# Side-chain replacements in a minibinder against an AB hydrolase-1 domain

The surface covered by the binder combined largely hydrophobic β-strands with their flanking helices and loops. It belonged to an AB hydrolase-1 domain-containing protein from Pseudomonadota, and the binder was a 65-residue minibinder.

Target sequence: MNLLQRNNVRVAGNGPATMIFSHGFGCDQTMWRYVAPTFEGRYRTVLFDLVGSGGSDLASYDYQKYGSLHGYASDVLQIVEAFATGPVIFIGHSVSATIGMLAAIEAPQRFAANVMVGPSPSFINDGDYVGGFSQADIEDLLEIESFLHETGL

Starting binder sequence: MKVAVIHFDDDGVYVEVYDDDDVPLAVSDSGDDDSVVIVSRDDIDLDLDDLYLIYVGPNVSLREL

Predicted complex (target, then binder):
Amino acid sequence: MNLLQRNNVRVAGNGPATMIFSHGFGCDQTMWRYVAPTFEGRYRTVLFDLVGSGGSDLASYDYQKYGSLHGYASDVLQIVEAFATGPVIFIGHSVSATIGMLAAIEAPQRFAANVMVGPSPSFINDGDYVGGFSQADIEDLLEIESFLHETGL
Amino acid sequence: MKVAVIHFDDDGVYVEVYDDDDVPLAVSDSGDDDSVVIVSRDDIDLDLDDLYLIYVGPNVSLREL
């Protein structure tokens, strides 16, 4: 699978760490168009589209894989492996904040930080859930909460 | 690991820093789109101006930076 085409990946900048910008649902990487360039002198920057959004390869949409946020987190880990140099600062808007934390739980040594922009309380708080997510999504939110408690994060 | 909540409010910018055990409380306090939550394993070189830019980025088409 060609990740450049699957996720419409855009790489710029240079630096000892990599910033990865991940958009929220209903959007695409262009939401970061005025932000990412300001960091290109200090960081390698990686922008991408979640599969199903923007310029992503829609033929890559696997209904079973993307039935939970872990499918998207797996894509993030592949993007980190392929395009990131040094430690990663992952910048996730809304649902991408959750996706980024799932990726960080899976490969914690790759992530220097997760920056969560407008995280929904329903993605992270127990017991207060807003519709639009599956049972597997609920389990992902609980996994993140448990990880944060156990690690003292 | 360190957790901080940065609130961008009409009255100013407020930063709350949490110990490792308080991350769920920090995320609960973020509550809406007025904030950024940072969960960091390592020291990172981002200041409040950087974080404010990241916070407003989705809406910059309505305003110029």

Initially, the binder's third strand paired with the target backbone at Asn114, Met116 and Gly118. Its first helix lay against target Leu148 and His149, and its second against a patch around target Phe39. All structures and outcomes here were predicted computationally, and none was tested by experiment. Each round modified the baseline, the best design up to that point, and was compared with it.

## Round 1: Val37Phe/Leu53Ile

When Val37Phe/Leu53Ile was applied, predicted binding weakened greatly, and the baseline was kept. Binder Val37 had paired with target Met116, while Leu53 had rested on target Val35 and Thr38. The variant could not be placed reliably, so crowding by the larger ring remained only a possible explanation.

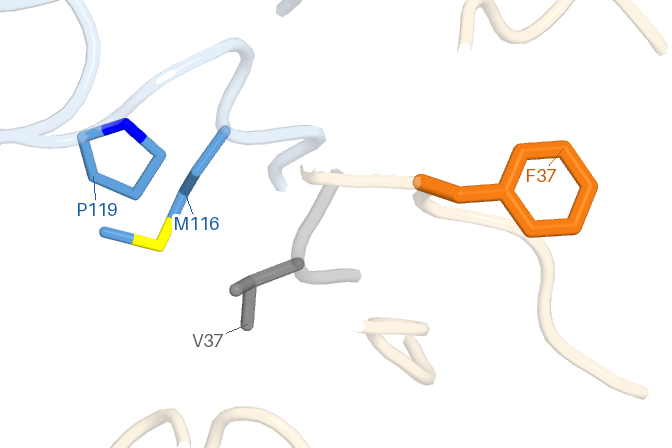
Val37Phe overlaid on the earlier pose near target Met116 and Pro119, with the old side chain gray, the new one orange and target residues blue. Dashes in these pictures mark polar contacts in a single prediction; a bond that most other predictions lack is treated as absent in the text.

## Round 2: Val23Ser/Leu46Glu/Val60Ile

Applied to this binder, Val23Ser/Leu46Glu/Val60Ile was predicted to be highly detrimental, leaving no dependable binding geometry. The valines had touched target Leu148 and Tyr34, respectively, and Leu46 had nestled among target Met19, Phe39 and Tyr43. Burying a carboxylate there was plausibly costly, although that replacement was not isolated.

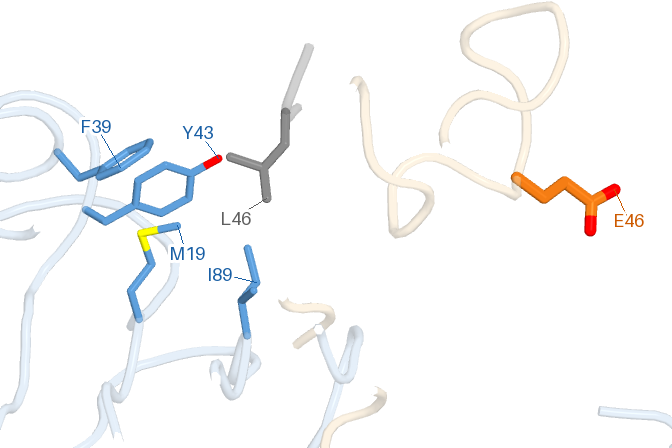
Leu46Glu overlaid on the earlier pose, with target Met19, Phe39, Tyr43 and Ile89.

## Round 3: Val36Phe/Ile54Leu/Ser61Glu

In brief, the prediction for Val36Phe/Ile54Leu/Ser61Glu was far worse. Binder Val36 had contacted target Val117, Ile54 had met target Phe39 and Ile91, and Ser61 had grazed target Arg33 and Tyr34. The new complex was too uncertain to show which replacement mattered.

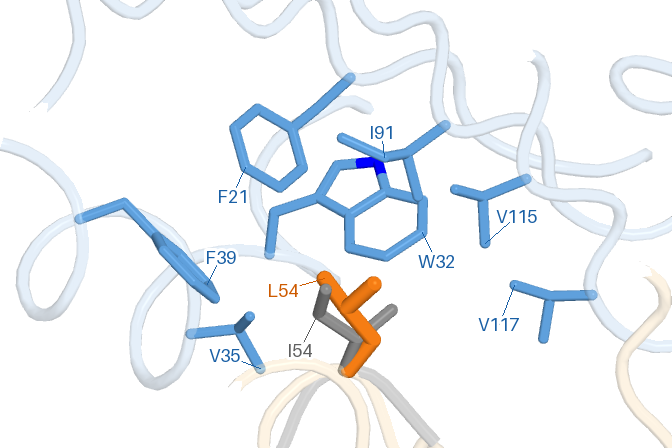
Ile54Leu among target Val35, Phe39, Ile91 and Val115.

## Round 4: Val23Phe/Gly31Asn/Asp33Ser

With Val23Phe/Gly31Asn/Asp33Ser, the target was expected to be held more tightly, and this variant became the baseline. In the first helix, position 23 exchanged target Leu148 for Met116, whose flexible, nonpolar side chain suits an aromatic partner, and Asn31 settled against target Pro121. Binder Ser33 made no lasting contact, and Ser35 lost its backbone hydrogen bond to target Gly118. Improved helix packing may have outweighed that loss.

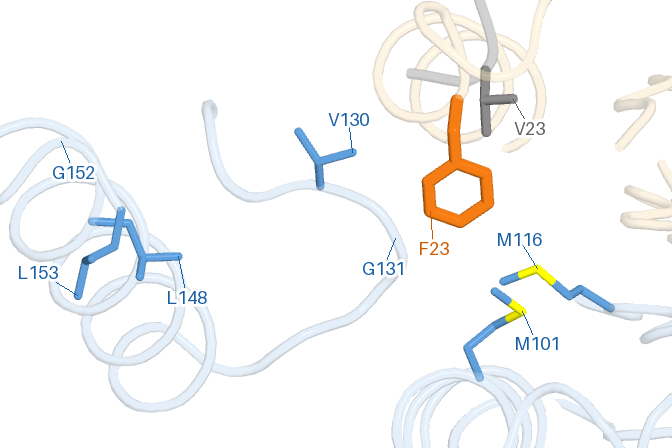
Val23Phe with target Met101, Met116 and Leu148.

## Round 5: Asp45Tyr/Ile54Val/Leu62Tyr

The Asp45Tyr/Ile54Val/Leu62Tyr variant was modelled as a much poorer binder than the baseline. The backbone of binder Asp45 had bonded to target Arg42 and Tyr43, while Ile54 and Leu62 had supported the second helix, the latter against target Tyr34. Without a credible new pose, the cause stayed unresolved.

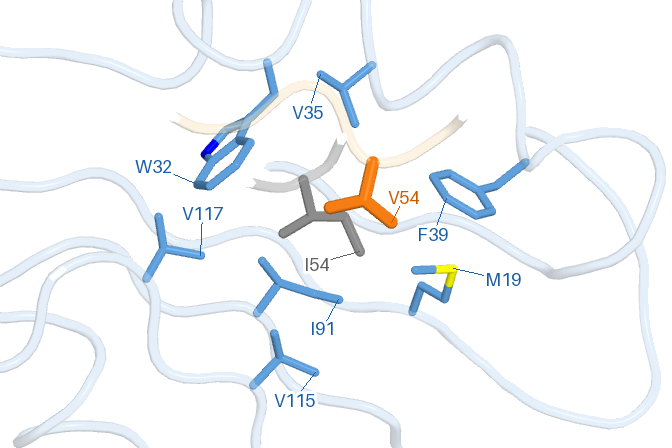
Ile54Val with target Trp32, Phe39 and Ile91.

## Round 6: Ser30Ala/Ser40Gln

When Ser30Ala/Ser40Gln was introduced, predicted binding strengthened, and both replacements were carried forward. Their own contacts did not explain this: Ala30 had no stable partner, and Gln40 only brushed target Ala112 and Ala113. The benefit may have been indirect, since alanine favors helices, and binder Asp42 and Leu46 gained packing against target Ala112 and Ile89, respectively.

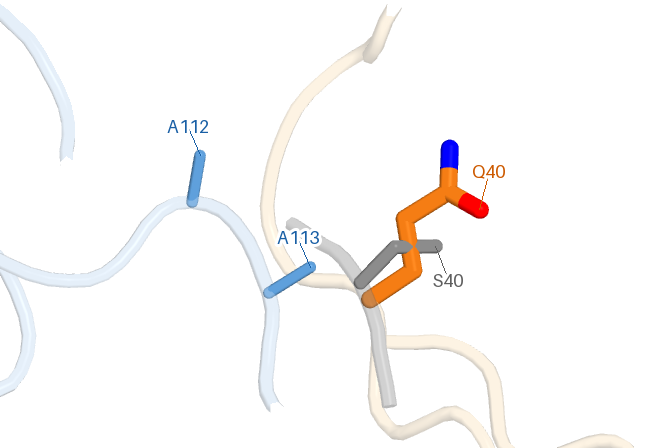
Ser40Gln beside target Ala112 and Ala113.

## Round 7: Ser28Pro/Ile54Val

In this binder, Ser28Pro/Ile54Val was predicted to harm binding severely. The shorter Val54 still reached target Phe39 but no longer Ile91. Pro28 gave up a marginal contact with target Phe133 and may have distorted the first helix, where Phe23 lost target Met116. Either replacement could have been responsible.

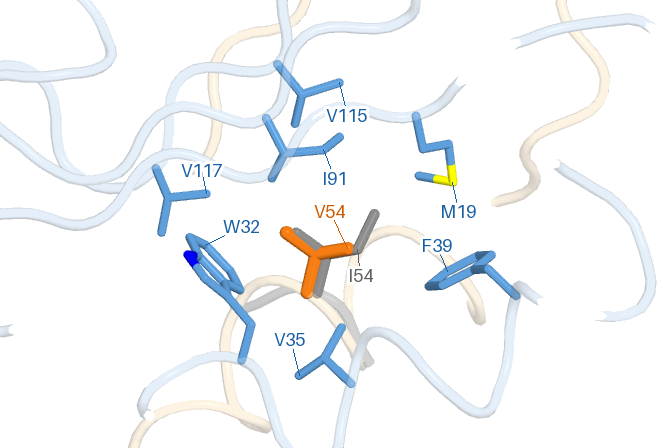
Ile54Val with target Val35, Phe39 and Ile91.

## Round 8: Asp20Pro/Pro24Leu

In a word, the prediction for Asp20Pro/Pro24Leu was better, and the pair entered the baseline. Neither old residue had maintained a contact in the preceding design. Pro20 merely skimmed the target, but Leu24 lay against target Leu141, Leu142 and Glu145 and formed a backbone hydrogen bond to Glu145. Binder Phe23 also engaged that glutamate, and Pro58 gained target His93. Leucine offered a longer hydrophobic side chain and the amide hydrogen that proline lacks, which may both have helped.

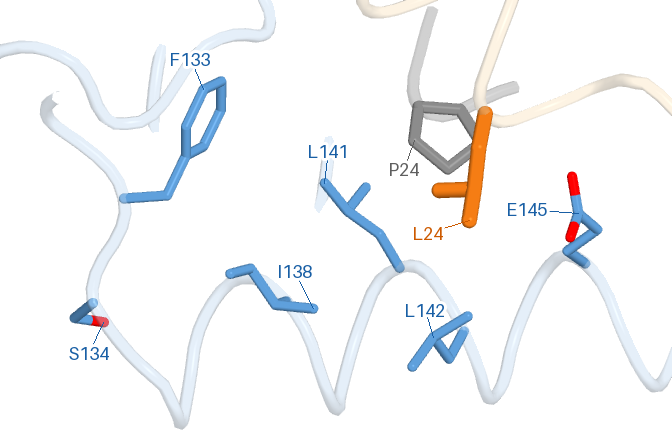
Pro24Leu facing target Leu141, Leu142 and Glu145.

## Round 9: Val27Tyr/Val60Lys

With Val27Tyr/Val60Lys, the target was expected to be held about as tightly, so the baseline stood. Tyr27 kept valine's contact with target Pro119, added Met116, Phe133 and Leu141, and bonded to the Ser120 backbone. Lys60 retained target Tyr34. Binder Phe23, Leu24 and Val36 each lost some packing, perhaps cancelling the gains.

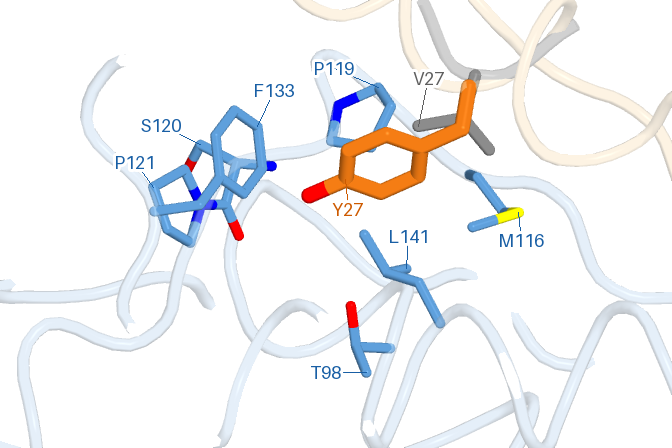
Val27Tyr among target Met116, Pro119, Ser120, Phe133 and Leu141.

## Round 10: Phe23Leu/Leu46Gly

The Phe23Leu/Leu46Gly variant was a far weaker predicted binder than the baseline and had no trustworthy placement. Binder Phe23 had spanned target Met116, Leu141, Ile144, Glu145 and Leu148, while Leu46 had covered target Phe39, Tyr43 and Ile89. Shrinking both probably left these patches underfilled.

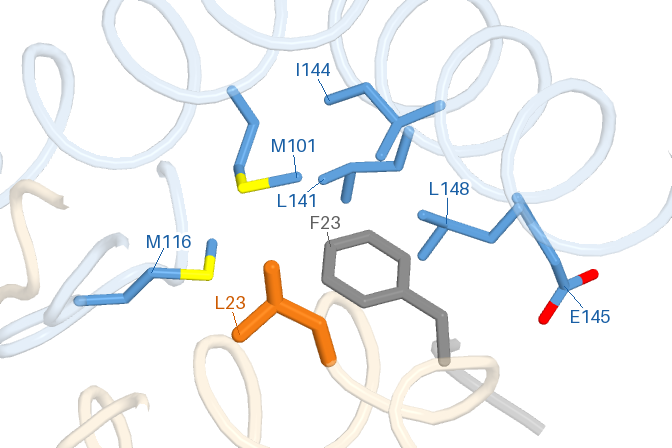
Phe23Leu overlaid on the earlier pose, with target Met116, Leu141, Ile144 and Leu148.

## Round 11: Asp21Met/Asp22Glu

When Asp21Met/Asp22Glu was applied, computed binding persisted essentially unchanged, and neither replacement was kept. In the loop before the first helix, Met21 preserved packing against target His149 without aspartate's hydrogen bond, and position 22 stayed at the fringe of target Glu145. That bond therefore seemed dispensable.

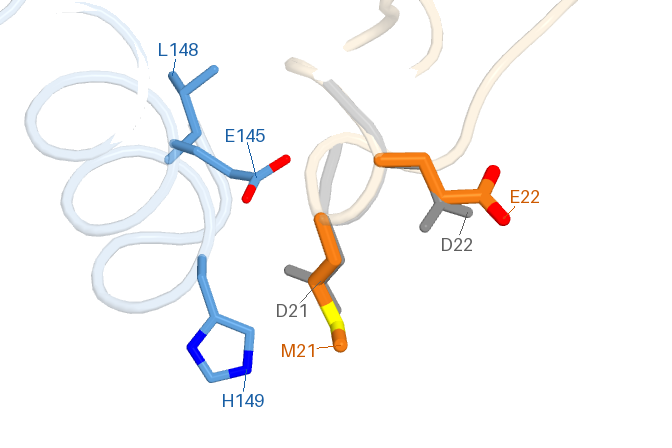
Asp21Met/Asp22Glu near target Glu145, Leu148 and His149.

## Round 12: Val27Ile/Val37Ile/Gln40Ala

Applied to the baseline, Val27Ile/Val37Ile/Gln40Ala was predicted to be roughly neutral and was not retained. Ile27 added target Met116 and Phe133, Ile37 kept its strand pairing and added target Pro119, and Ala40 still met target Ala113. Nearby, binder Arg41 gained hydrogen bonds while Asp42 lost its backbone pairing. The extra packing brought no evident net benefit.

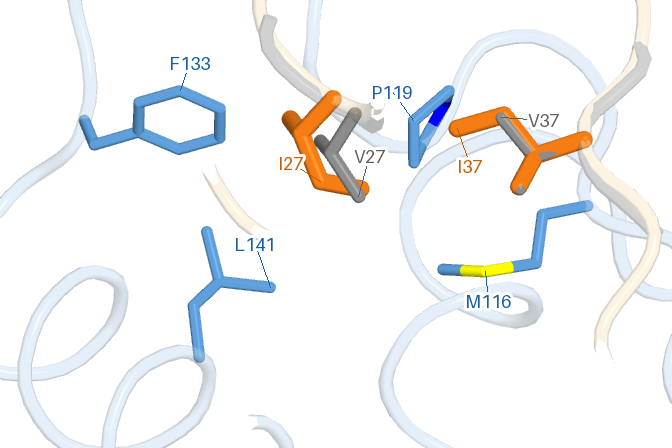
Val27Ile/Val37Ile with target Met116, Pro119, Phe133 and Leu141.

## Round 13: Ile38Lys/Leu51Ile

Put briefly, the computed outcome of Ile38Lys/Leu51Ile was much worse, with no convincing arrangement of the complex. Ile38 in the third strand and Leu51 in the second helix had converged on target Val115. A charge or altered branching could each have disturbed this nonpolar junction.

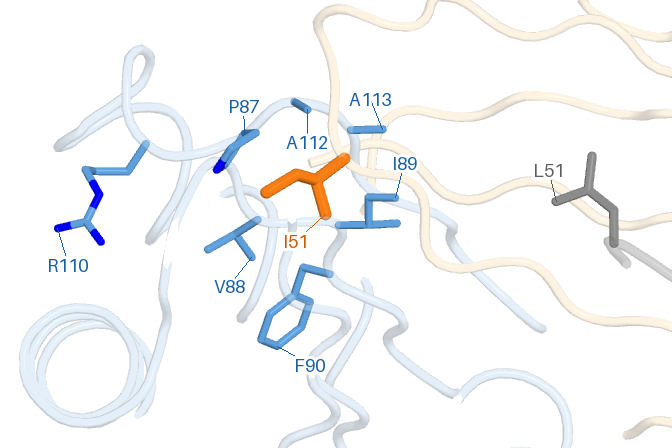
Leu51Ile overlaid on the earlier pose, with target Ile89, Phe90 and Ala113.

## Round 14: Phe23Val/Asn31Ile/Pro58Asp

With Phe23Val/Asn31Ile/Pro58Asp, the target was expected to be held more weakly. Of phenylalanine's target partners, Val23 retained only Leu148. Ile31 packed against target Pro121 and Phe133, while Asp58 traded target Trp32 for Val117 and bonded to His93. These additions apparently failed to offset the missing ring, although they may have carried costs of their own.

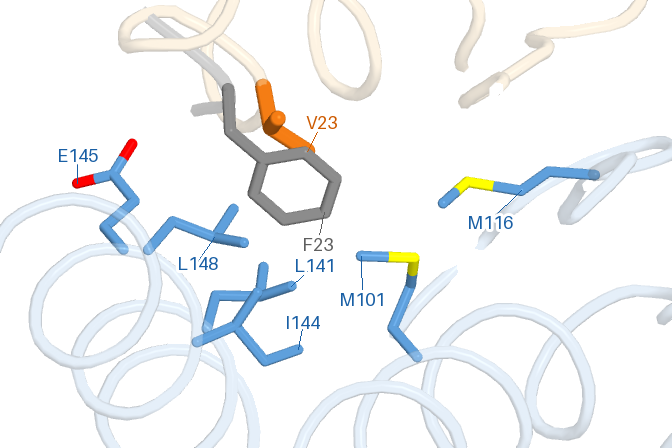
Phe23Val with target Met116, Leu141, Ile144, Glu145 and Leu148.

## Round 15: Asp22Pro/Leu65Glu

The Asp22Pro/Leu65Glu variant was modelled as a far poorer binder than the baseline. Direct contacts offered little explanation: before and after, position 22 only grazed target Glu145 and position 65 had no regular partner. Binder Phe23 lost target Leu141, and Val36 lost target Val115 and Val117, suggesting an indirect shift.

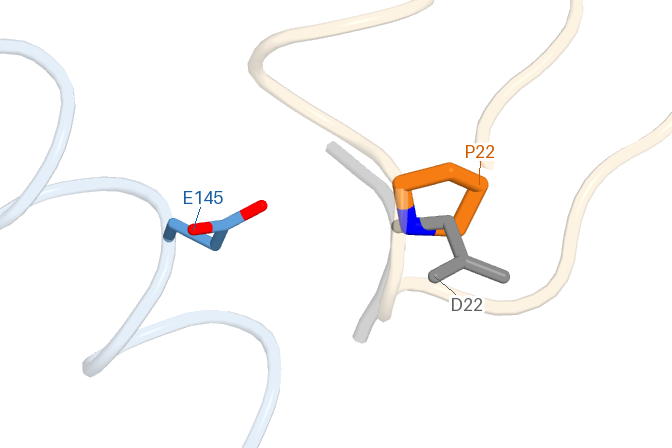
Asp22Pro beside target Glu145.

## Round 16: Gln40His/Arg41Ile

When Gln40His/Arg41Ile was introduced, predicted binding weakened. His40 still rested on target Ala113. Ile41 kept the backbone pairing with target Ala112 but lost arginine's hydrogen bond to Pro108 and its packing against Pro108 and Gln109. Binder Asp42 also disengaged from target Ala112, suggesting that the long, polar arginine had helped secure this loop.

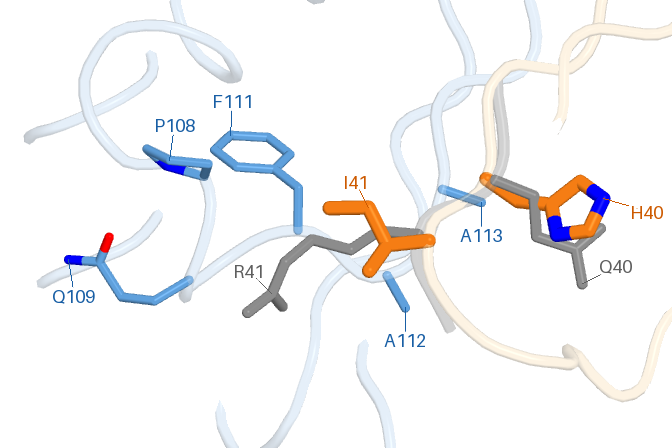
Gln40His/Arg41Ile with target Pro108, Gln109, Ala112 and Ala113.

## Round 17: Leu24Phe/Asn31Glu

Applied to this binder, Leu24Phe/Asn31Glu was predicted to be about neutral, leaving the baseline in place. Phe24 retained target Leu141 and Leu142 and the backbone bond to Glu145, while Glu31 leaned on target Phe133, which asparagine had only brushed. Position 24 appeared to accept either hydrophobic side chain.

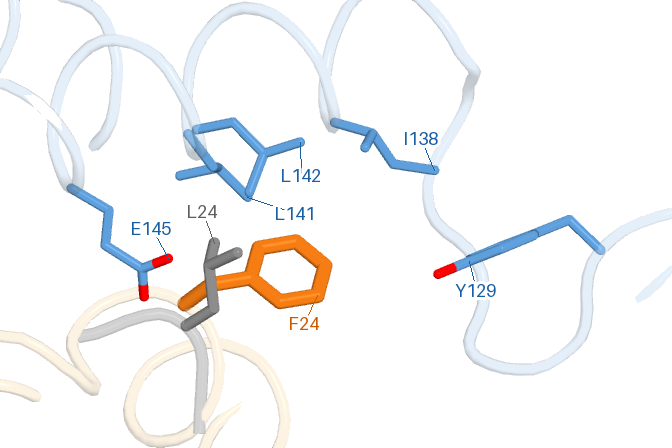
Leu24Phe facing target Leu141, Leu142 and Glu145.

## The resulting design and the target's preferences

The best design emerged from round 8 and carried Asp20Pro/Val23Phe/Pro24Leu/Ser30Ala/Gly31Asn/Asp33Ser/Ser40Gln. It was predicted to bind far better than the starting design, with a confidently modelled interface.

Final binder sequence: MKVAVIHFDDDGVYVEVYDPDDFLLAVSDANDSDSVVIVQRDDIDLDLDDLYLIYVGPNVSLREL

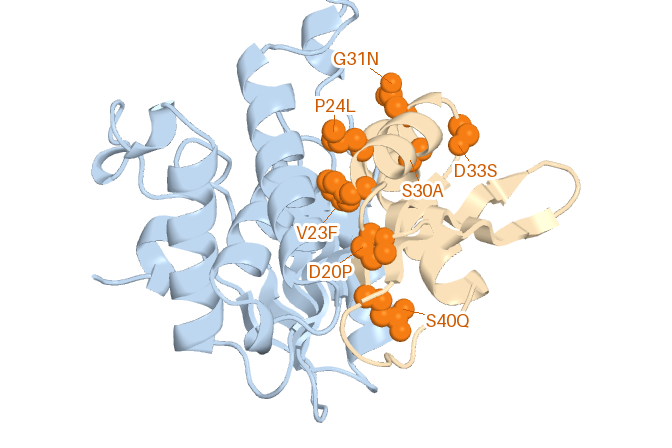
The final complex, with the target pale blue, the binder pale orange and side chains that differ from the start as orange spheres.

The predictions favored a binder that paired its backbone with target Ala112, Asn114 and Met116 and flanked that pairing with hydrophobic packing. In the first helix, they favored phenylalanine at 23, bridging target Met116 and the helix around Ile144, and leucine or phenylalanine at 24. Elsewhere they favored retaining the aliphatic Val36, Ile38 and Leu51 around target Val115, Leu46 and Ile54 around target Phe39, valine or isoleucine at 37, and arginine at 41 to reach target Pro108.

Binder positions 21, 27 and 40 tolerated some variation, and additional contacts alone did not ensure improvement. The predictions disfavored designs with smaller side chains at 23, charges at 38 or 46, glycine at 46, phenylalanine at 36 or 37, leucine or valine at 54, or proline at 22 or 28. Because replacements were always made in combination, each of these preferences remained an inference.